# Antibody Fv mutations against a Sphingobacteriaceae response regulator receiver domain

The target was a response regulator receiver domain-containing protein from Sphingobacteriaceae.

Target sequence: MKKLIYVLEDDEDIRDILSIFFSDFDLEVKTFEDIKGFKEVMEISIPDLYILDINLPDGSGLDLADCIAAKDSTKNIPILLMSAHMNTQDISDSKFIKGFIQKPFDLYFMKEKVMELLAAS

Starting Fv, numbered sequentially along each chain: VH: EVQLQQSGGELAKPGASVKMSCKSSGYDFTKYNMHWAKQAAGAGLEWIGYILPLFGRTAYNAAFKGKATLAADKSSSTAYMAAAALTSEDSAVYYCARRMPSELGYWGQGTTLTVSS VL: DVLMTQAPLTLPVSLGDQASISCRSSQALTFVNGNNYLEWYLQKPGQSPALLIYKASNRYSGVPDRFSGSGSGTDFTLKISRVEAEDLGVYYCFQLLYLPLTFGGGTKLEIK

Here is the predicted structure of the unmutated complex.
């Protein structure tokens, strides 16, 4: 059965690139452009991994990661953050955030992180 | 139809530089990695690296760092490979190749580089 | 780097023979979904490489059913059930799971 990844990213080109690239590895990717759309499915469909942009048009991916960690249904699902700029001290305080990718990113580096997180779960 | 058309063969002197091209059509050039490979006469294939044109991000085989430079021009859907400080060991056929999902299914016809002494 | 070792280096055959080519990788090529990211290519004289097999065992579109791929993890095999003249050339295995992407050294299929 395919692993399912939720990608929250407001840039359509980045959403397309991640969907295209991960399809080479038979990963199912669902993409969301804002937090509102993400929250509408968050409790209905549970992925194997979250990839969240920190800066979104309607809020912070860090705050959303806290929401994910607070719910029994999603608290054990790994979270990988994306950002152009990130204070590493902010993310070092969270046990559920399993990694960080700085934009612009290398796709094979992203894939290696994703492989590690999906294998550990 | 996806097509990769490579530039014509090159004859170069030792120490010179070369820049070869790979023009693509039939797909969104910006969203797929373009790969490059080398095949010296009588030898096997060697992966050089790739570029993702949207970001301009590259990954190189360590054996080609400092020798090869990959570039992309999004407006012309053309990828480039440049090589400098040429020696006879750089004489080879160079291929561009594009991945479809799950495979390297599309290859250019190759560009032959001959470095004469 | 993932080392890809092919055997034999040269495989002389008569037309109609079966042929078998092995490829071993220094690391497992199995992804978390159970698929093996190993490909087989044929390069005929004077041509670009052409894809035969992807994900270790799937024939690419238009590839005759006399070609079959098998194996998993670190050990892979390409079989040709009845060699034809158009099958002559050099066969390469290729791994695409880890950077740098790496080819095997090649196996030349030639007439005895």

All structures and binding outcomes described here were predicted from models of the complex rather than measured.

## Trial 1: VL Lys55 to Tyr

Mutating VL Lys55 to Tyr in CDR-L2 lowered predicted affinity, and the starting Fv remained the working design. The lysine had formed a salt bridge with Asp26, in a target loop, whereas the tyrosine hydrogen-bonded to the backbone of target Asp24. VL Tyr37 also traded its bond to Asp26 for one to that backbone, and VL Val32 lost its packing on target Leu118. The neutral hydrogen bonds probably could not make up for the lost charge pairing.

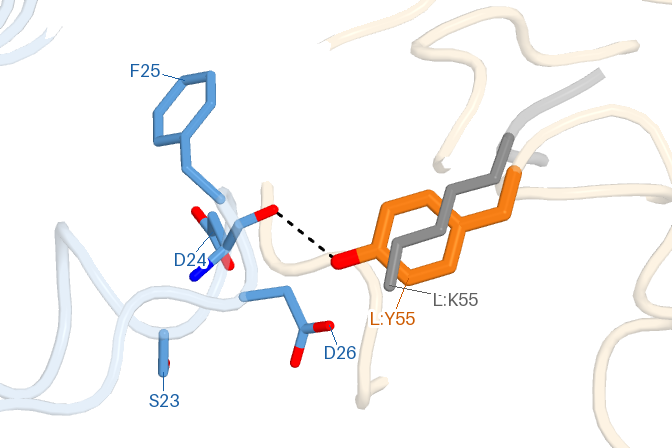
VL Lys55 to Tyr beside target Ser23, Asp24, Phe25 and Asp26, with the old side chain in gray, the new one in orange and target residues in blue. Throughout, dashed lines are the polar contacts of just the one model drawn; the text counts only contacts that most of the models share.

## Trial 2: VH Pro101 to Lys and VL Asn33 to Arg

VH Pro101 to Lys in CDR-H3, combined with VL Asn33 to Arg in CDR-L1, came out behind in the prediction, and neither was kept. The proline had only grazed target Ser23 and Asp24, and the lysine merely brushed Asp24. The arginine gave up the asparagine's hydrogen bond to the backbone of target Phe25 and lay against target Met1 and Lys2. Losing that bond and approaching a like charge may have been costly, but the effects of the two mutations could not be separated.

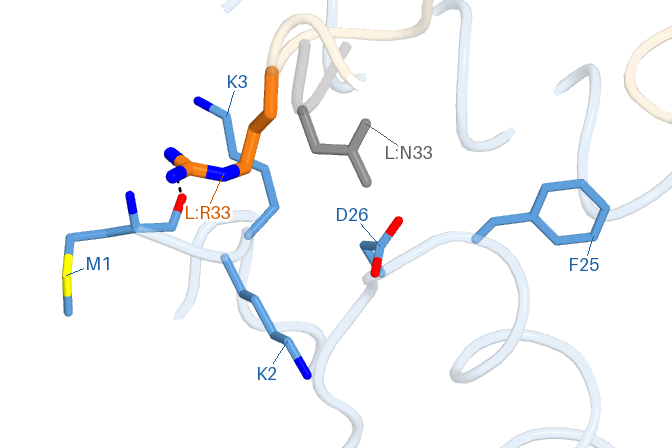
VL Asn33 to Arg, shown with target Met1, Lys2, Lys3, Phe25 and Asp26.

## Trial 3: VH Phe55 to Leu

With VH Phe55 to Leu in CDR-H2, predicted affinity held about level, and the working design stayed as it was. Phenylalanine had packed against target Ile14, Ile17 and Phe105, where a helix meets a loop. Leucine retained only Ile17, and the backbone hydrogen bond between VH Ser102 and target Asp24 also disappeared. These losses had little apparent cost, suggesting that an aromatic ring was not essential here.

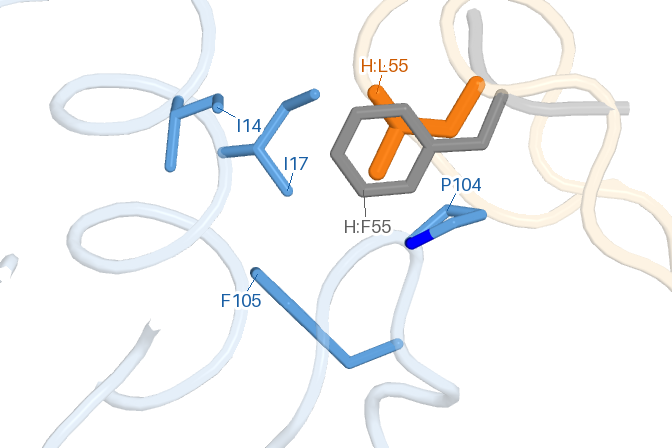
VH Phe55 to Leu, shown with target Ile14, Ile17, Pro104 and Phe105.

## Trial 4: VH Leu52 to Val

Predicted affinity fell sharply when VH Leu52 in CDR-H2 was mutated to Val, and the change was dropped. Leucine had bridged the helical target residues Ile17 and Leu107. The valine variant could not be placed reliably on the target, so its contacts were unknown. Valine is shorter and branches next to the backbone, and it may have been unable to span this hydrophobic patch.

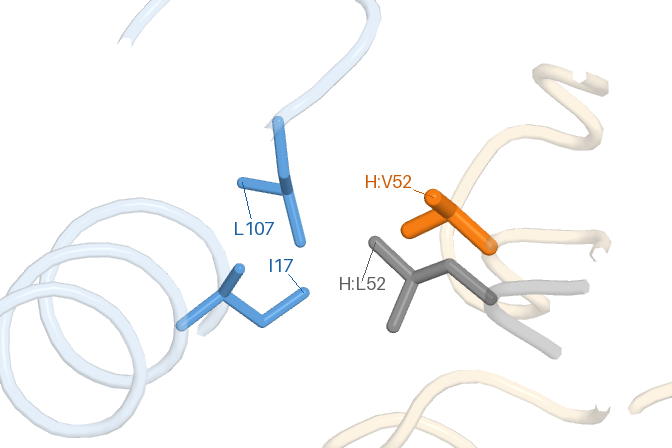
VH Leu52 to Val, shown with target Ile17 and Leu107.

## Trial 5: VL Leu99 to Phe

VL Leu99 to Phe in CDR-L3 came out far behind in the prediction and was set aside. The leucine had rested against target Tyr108, but with phenylalanine the model settled on no dependable binding arrangement. Although aromatic rings often pair well, a larger, rigid side chain may not have fitted a spot where VL Leu101 and VH Tyr50 also pressed on Tyr108.

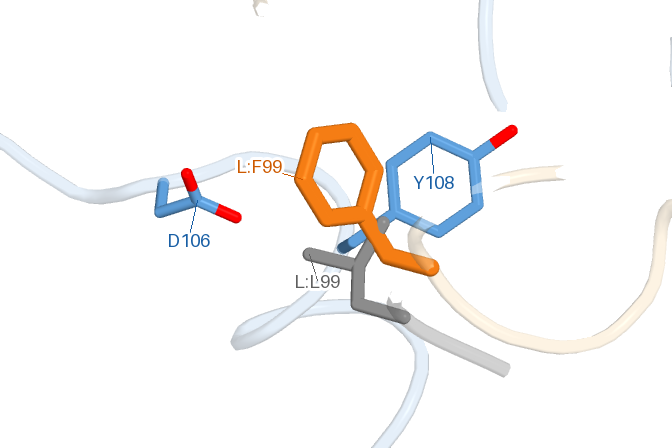
VL Leu99 to Phe, shown with target Asp106 and Tyr108.

## Trial 6: VH Asn33 to Leu

Predicted affinity rose with VH Asn33 to Leu in CDR-H1, and this variant became the working design. Asparagine had made only glancing contact with target Phe21, Leu107 and Tyr108, whereas leucine packed against Phe21 and Leu107. A polar amide is a poor partner for such a surface, and a hydrocarbon of similar size probably buried it more favorably. The gain came despite loss of the backbone hydrogen bond between VH Ser102 and target Asp24.

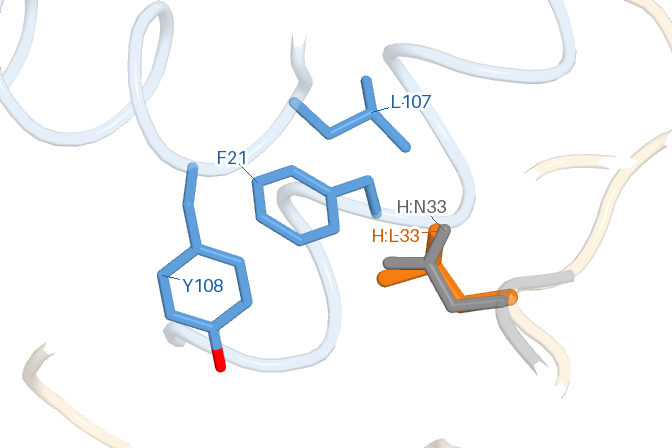
VH Asn33 to Leu, shown with target Phe21, Leu107 and Tyr108.

## Trial 7: VL Leu99 to Gly

Mutating VL Leu99 to Gly caused a large fall in predicted affinity, so the leucine stayed. Its packing on target Tyr108 gave way to faint contact with Tyr108 and Glu112, and VL Lys55 stopped packing on target Asp26. Glycine probably left the tyrosine ring poorly covered and may have loosened the loop. Together with the phenylalanine result, this suggested a need for a medium-sized hydrophobic side chain.

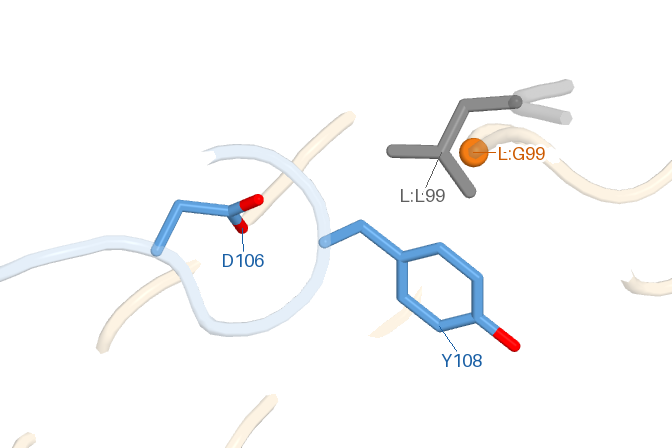
VL Leu99 to Gly, shown with target Asp106 and Tyr108.

## Trial 8: VH Lys31 to Asp

VH Lys31 to Asp in CDR-H1 finished far behind the working design in the prediction and was discarded. Lysine had lain along target Asp13, Asp16 and Ile17, forming salt bridges with the aspartates. The variant yielded no trustworthy model of the complex. Reversing the charge beside this acidic stretch of helix would be expected to turn attraction into repulsion.

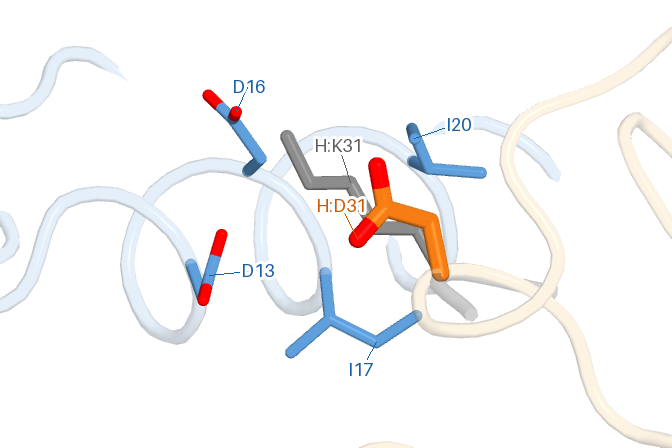
VH Lys31 to Asp, shown with target Asp13, Asp16, Ile17 and Ile20.

## Trial 9: VH Phe55 to Trp and VL Tyr37 to Leu

VH Phe55 to Trp, combined with VL Tyr37 to Leu in CDR-L1, came out ahead in the prediction, and both entered the working design. In the preceding design, VH Phe55 had packed on target Ile14 and Ile17. Tryptophan kept Ile14, left Ile17 and reached Pro104 and Phe105 in the target loop.

VL Leu37 preserved the tyrosine's packing on target Phe25 but lost its hydrogen bonds to Asp26 and the Phe25 backbone. Nearby, VL Asn33 gained a bond to the Asp26 backbone, while VL Lys55 and VL Leu97 lost packing on Asp26 and Phe25, respectively. The broad indole ring may have covered the target loop better, but neither mutation could be credited alone.

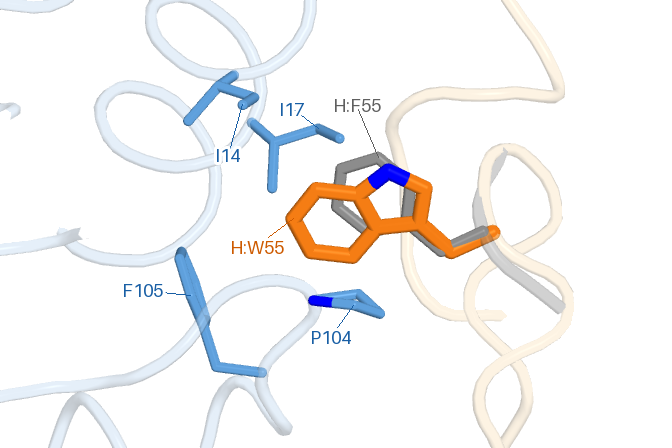
VH Phe55 to Trp, shown with target Ile14, Ile17, Pro104 and Phe105.

## Trial 10: VH Leu33 to Ile and VH Pro101 to Ile

Predicted affinity fell when VH Leu33 to Ile was paired with VH Pro101 to Ile, and neither was carried forward. VH Ile33 still packed on target Phe21 and Leu107, and VH Ile101 lay against target Ser23 as the proline had. The unchanged partners did not explain the decline, which could have come from either mutation or both.

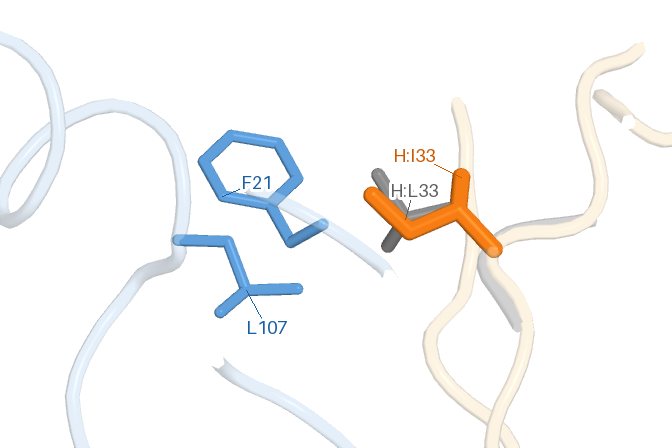
VH Leu33 to Ile, shown with target Phe21 and Leu107.

## Trial 11: VH Leu33 to Ser

VH Leu33 to Ser sent predicted affinity steeply down, and the working design kept its leucine. Where leucine had covered target Phe21 and Leu107, serine made no persistent contact with the target. It was probably too small and polar for the patch, in keeping with the earlier advantage of leucine over asparagine.

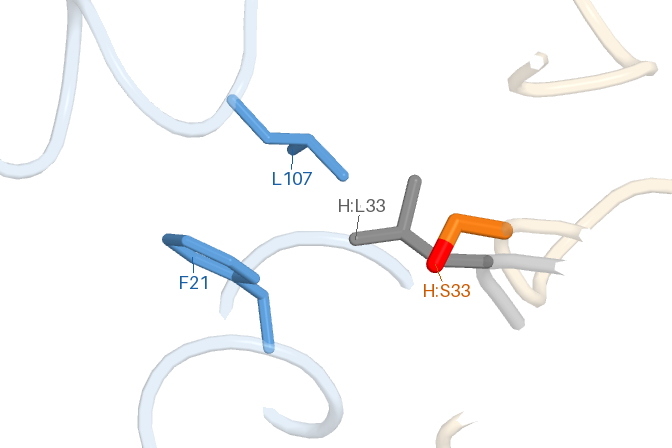
VH Leu33 to Ser, shown with target Phe21 and Leu107.

## Trial 12: VL Leu96 to Phe

The prediction put VL Leu96 to Phe in CDR-L3 ahead, making it the new working design. Leucine had contributed a backbone hydrogen bond to target Tyr108. Phenylalanine kept this bond and added packing against target Asp24 and Phe25. VL Leu97 also regained contact with Phe25, although VL Phe31 lost its packing on target Lys111. The larger ring probably filled space that leucine had left unused.

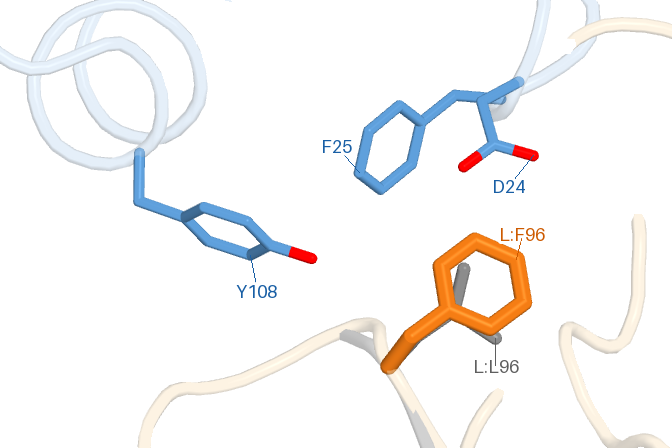
VL Leu96 to Phe, shown with target Asp24, Phe25 and Tyr108.

## Trial 13: VH Pro101 to Gln

VH Pro101 to Gln left predicted affinity essentially unchanged and was not adopted. Glutamine packed on target Ser23 as proline had, and added a backbone hydrogen bond to target Asp24. The bond brought no evident benefit, perhaps because it was offset by the loss of proline's rigidity.

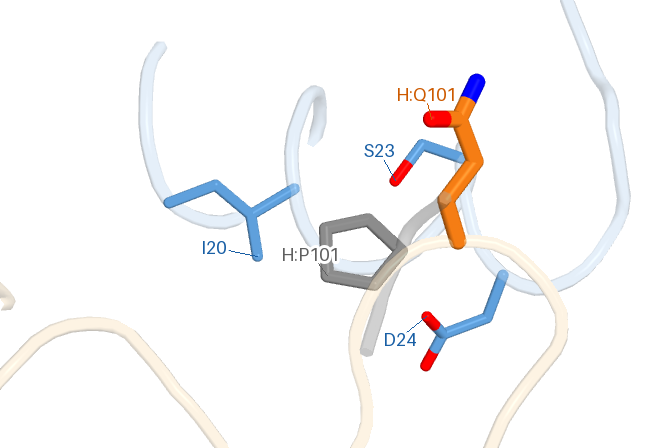
VH Pro101 to Gln, shown with target Ile20, Ser23 and Asp24.

## Trial 14: VL Leu37 to Ile

VL Leu37 to Ile drew level with the working design in the prediction, and leucine was retained. Both isomers packed against target Phe25, suggesting that this contact tolerated either branching pattern.

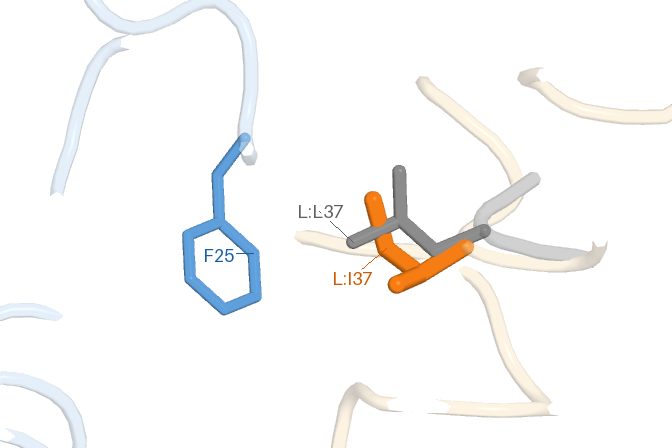
VL Leu37 to Ile, shown with target Phe25.

## The final design

The best design was the one reached in trial 12, carrying VH Asn33 to Leu, VH Phe55 to Trp, VL Tyr37 to Leu and VL Leu96 to Phe. It came out far ahead of the starting Fv in the prediction, with a confidently modeled interface.

Final sequence: VH: EVQLQQSGGELAKPGASVKMSCKSSGYDFTKYLMHWAKQAAGAGLEWIGYILPLWGRTAYNAAFKGKATLAADKSSSTAYMAAAALTSEDSAVYYCARRMPSELGYWGQGTTLTVSS VL: DVLMTQAPLTLPVSLGDQASISCRSSQALTFVNGNNLLEWYLQKPGQSPALLIYKASNRYSGVPDRFSGSGSGTDFTLKISRVEAEDLGVYYCFQFLYLPLTFGGGTKLEIK

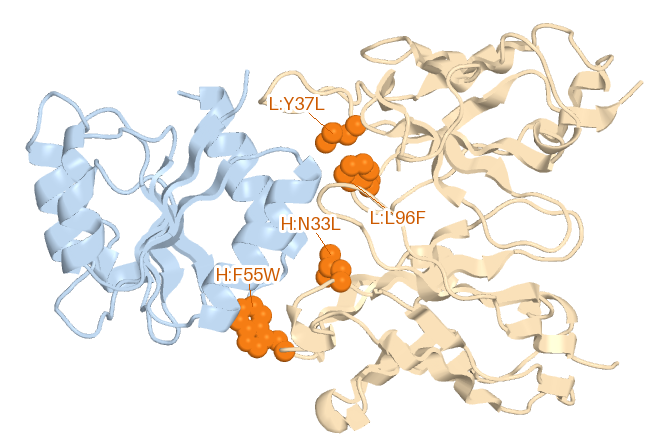
The final complex, with the target in pale blue, the binder in pale orange and side chains that differ from the start as orange spheres.

## What the predictions favored

The predictions favored closely fitted hydrophobic side chains: leucine at VH 33 and VH 52 over target Phe21, Ile17 and Leu107, and leucine at VL 99 against target Tyr108. Beside target Phe25, they preferred phenylalanine at VL 96 and accepted leucine or isoleucine at VL 37. VH 55 tolerated leucine, while tryptophan reached target Pro104 and Phe105 as part of a favorable pair of mutations.

Opposite the acidic patches, the predictions favored lysine, at VH 31 for target Asp13 and Asp16 and at VL 55 for target Asp26. The changes to avoid were reversing the charge at VH 31, replacing VL Lys55 with tyrosine, shortening VH Leu52, placing small polar residues at VH 33, and making VL Leu99 much larger or smaller. New hydrogen bonds around target Asp24 did not by themselves raise predicted affinity.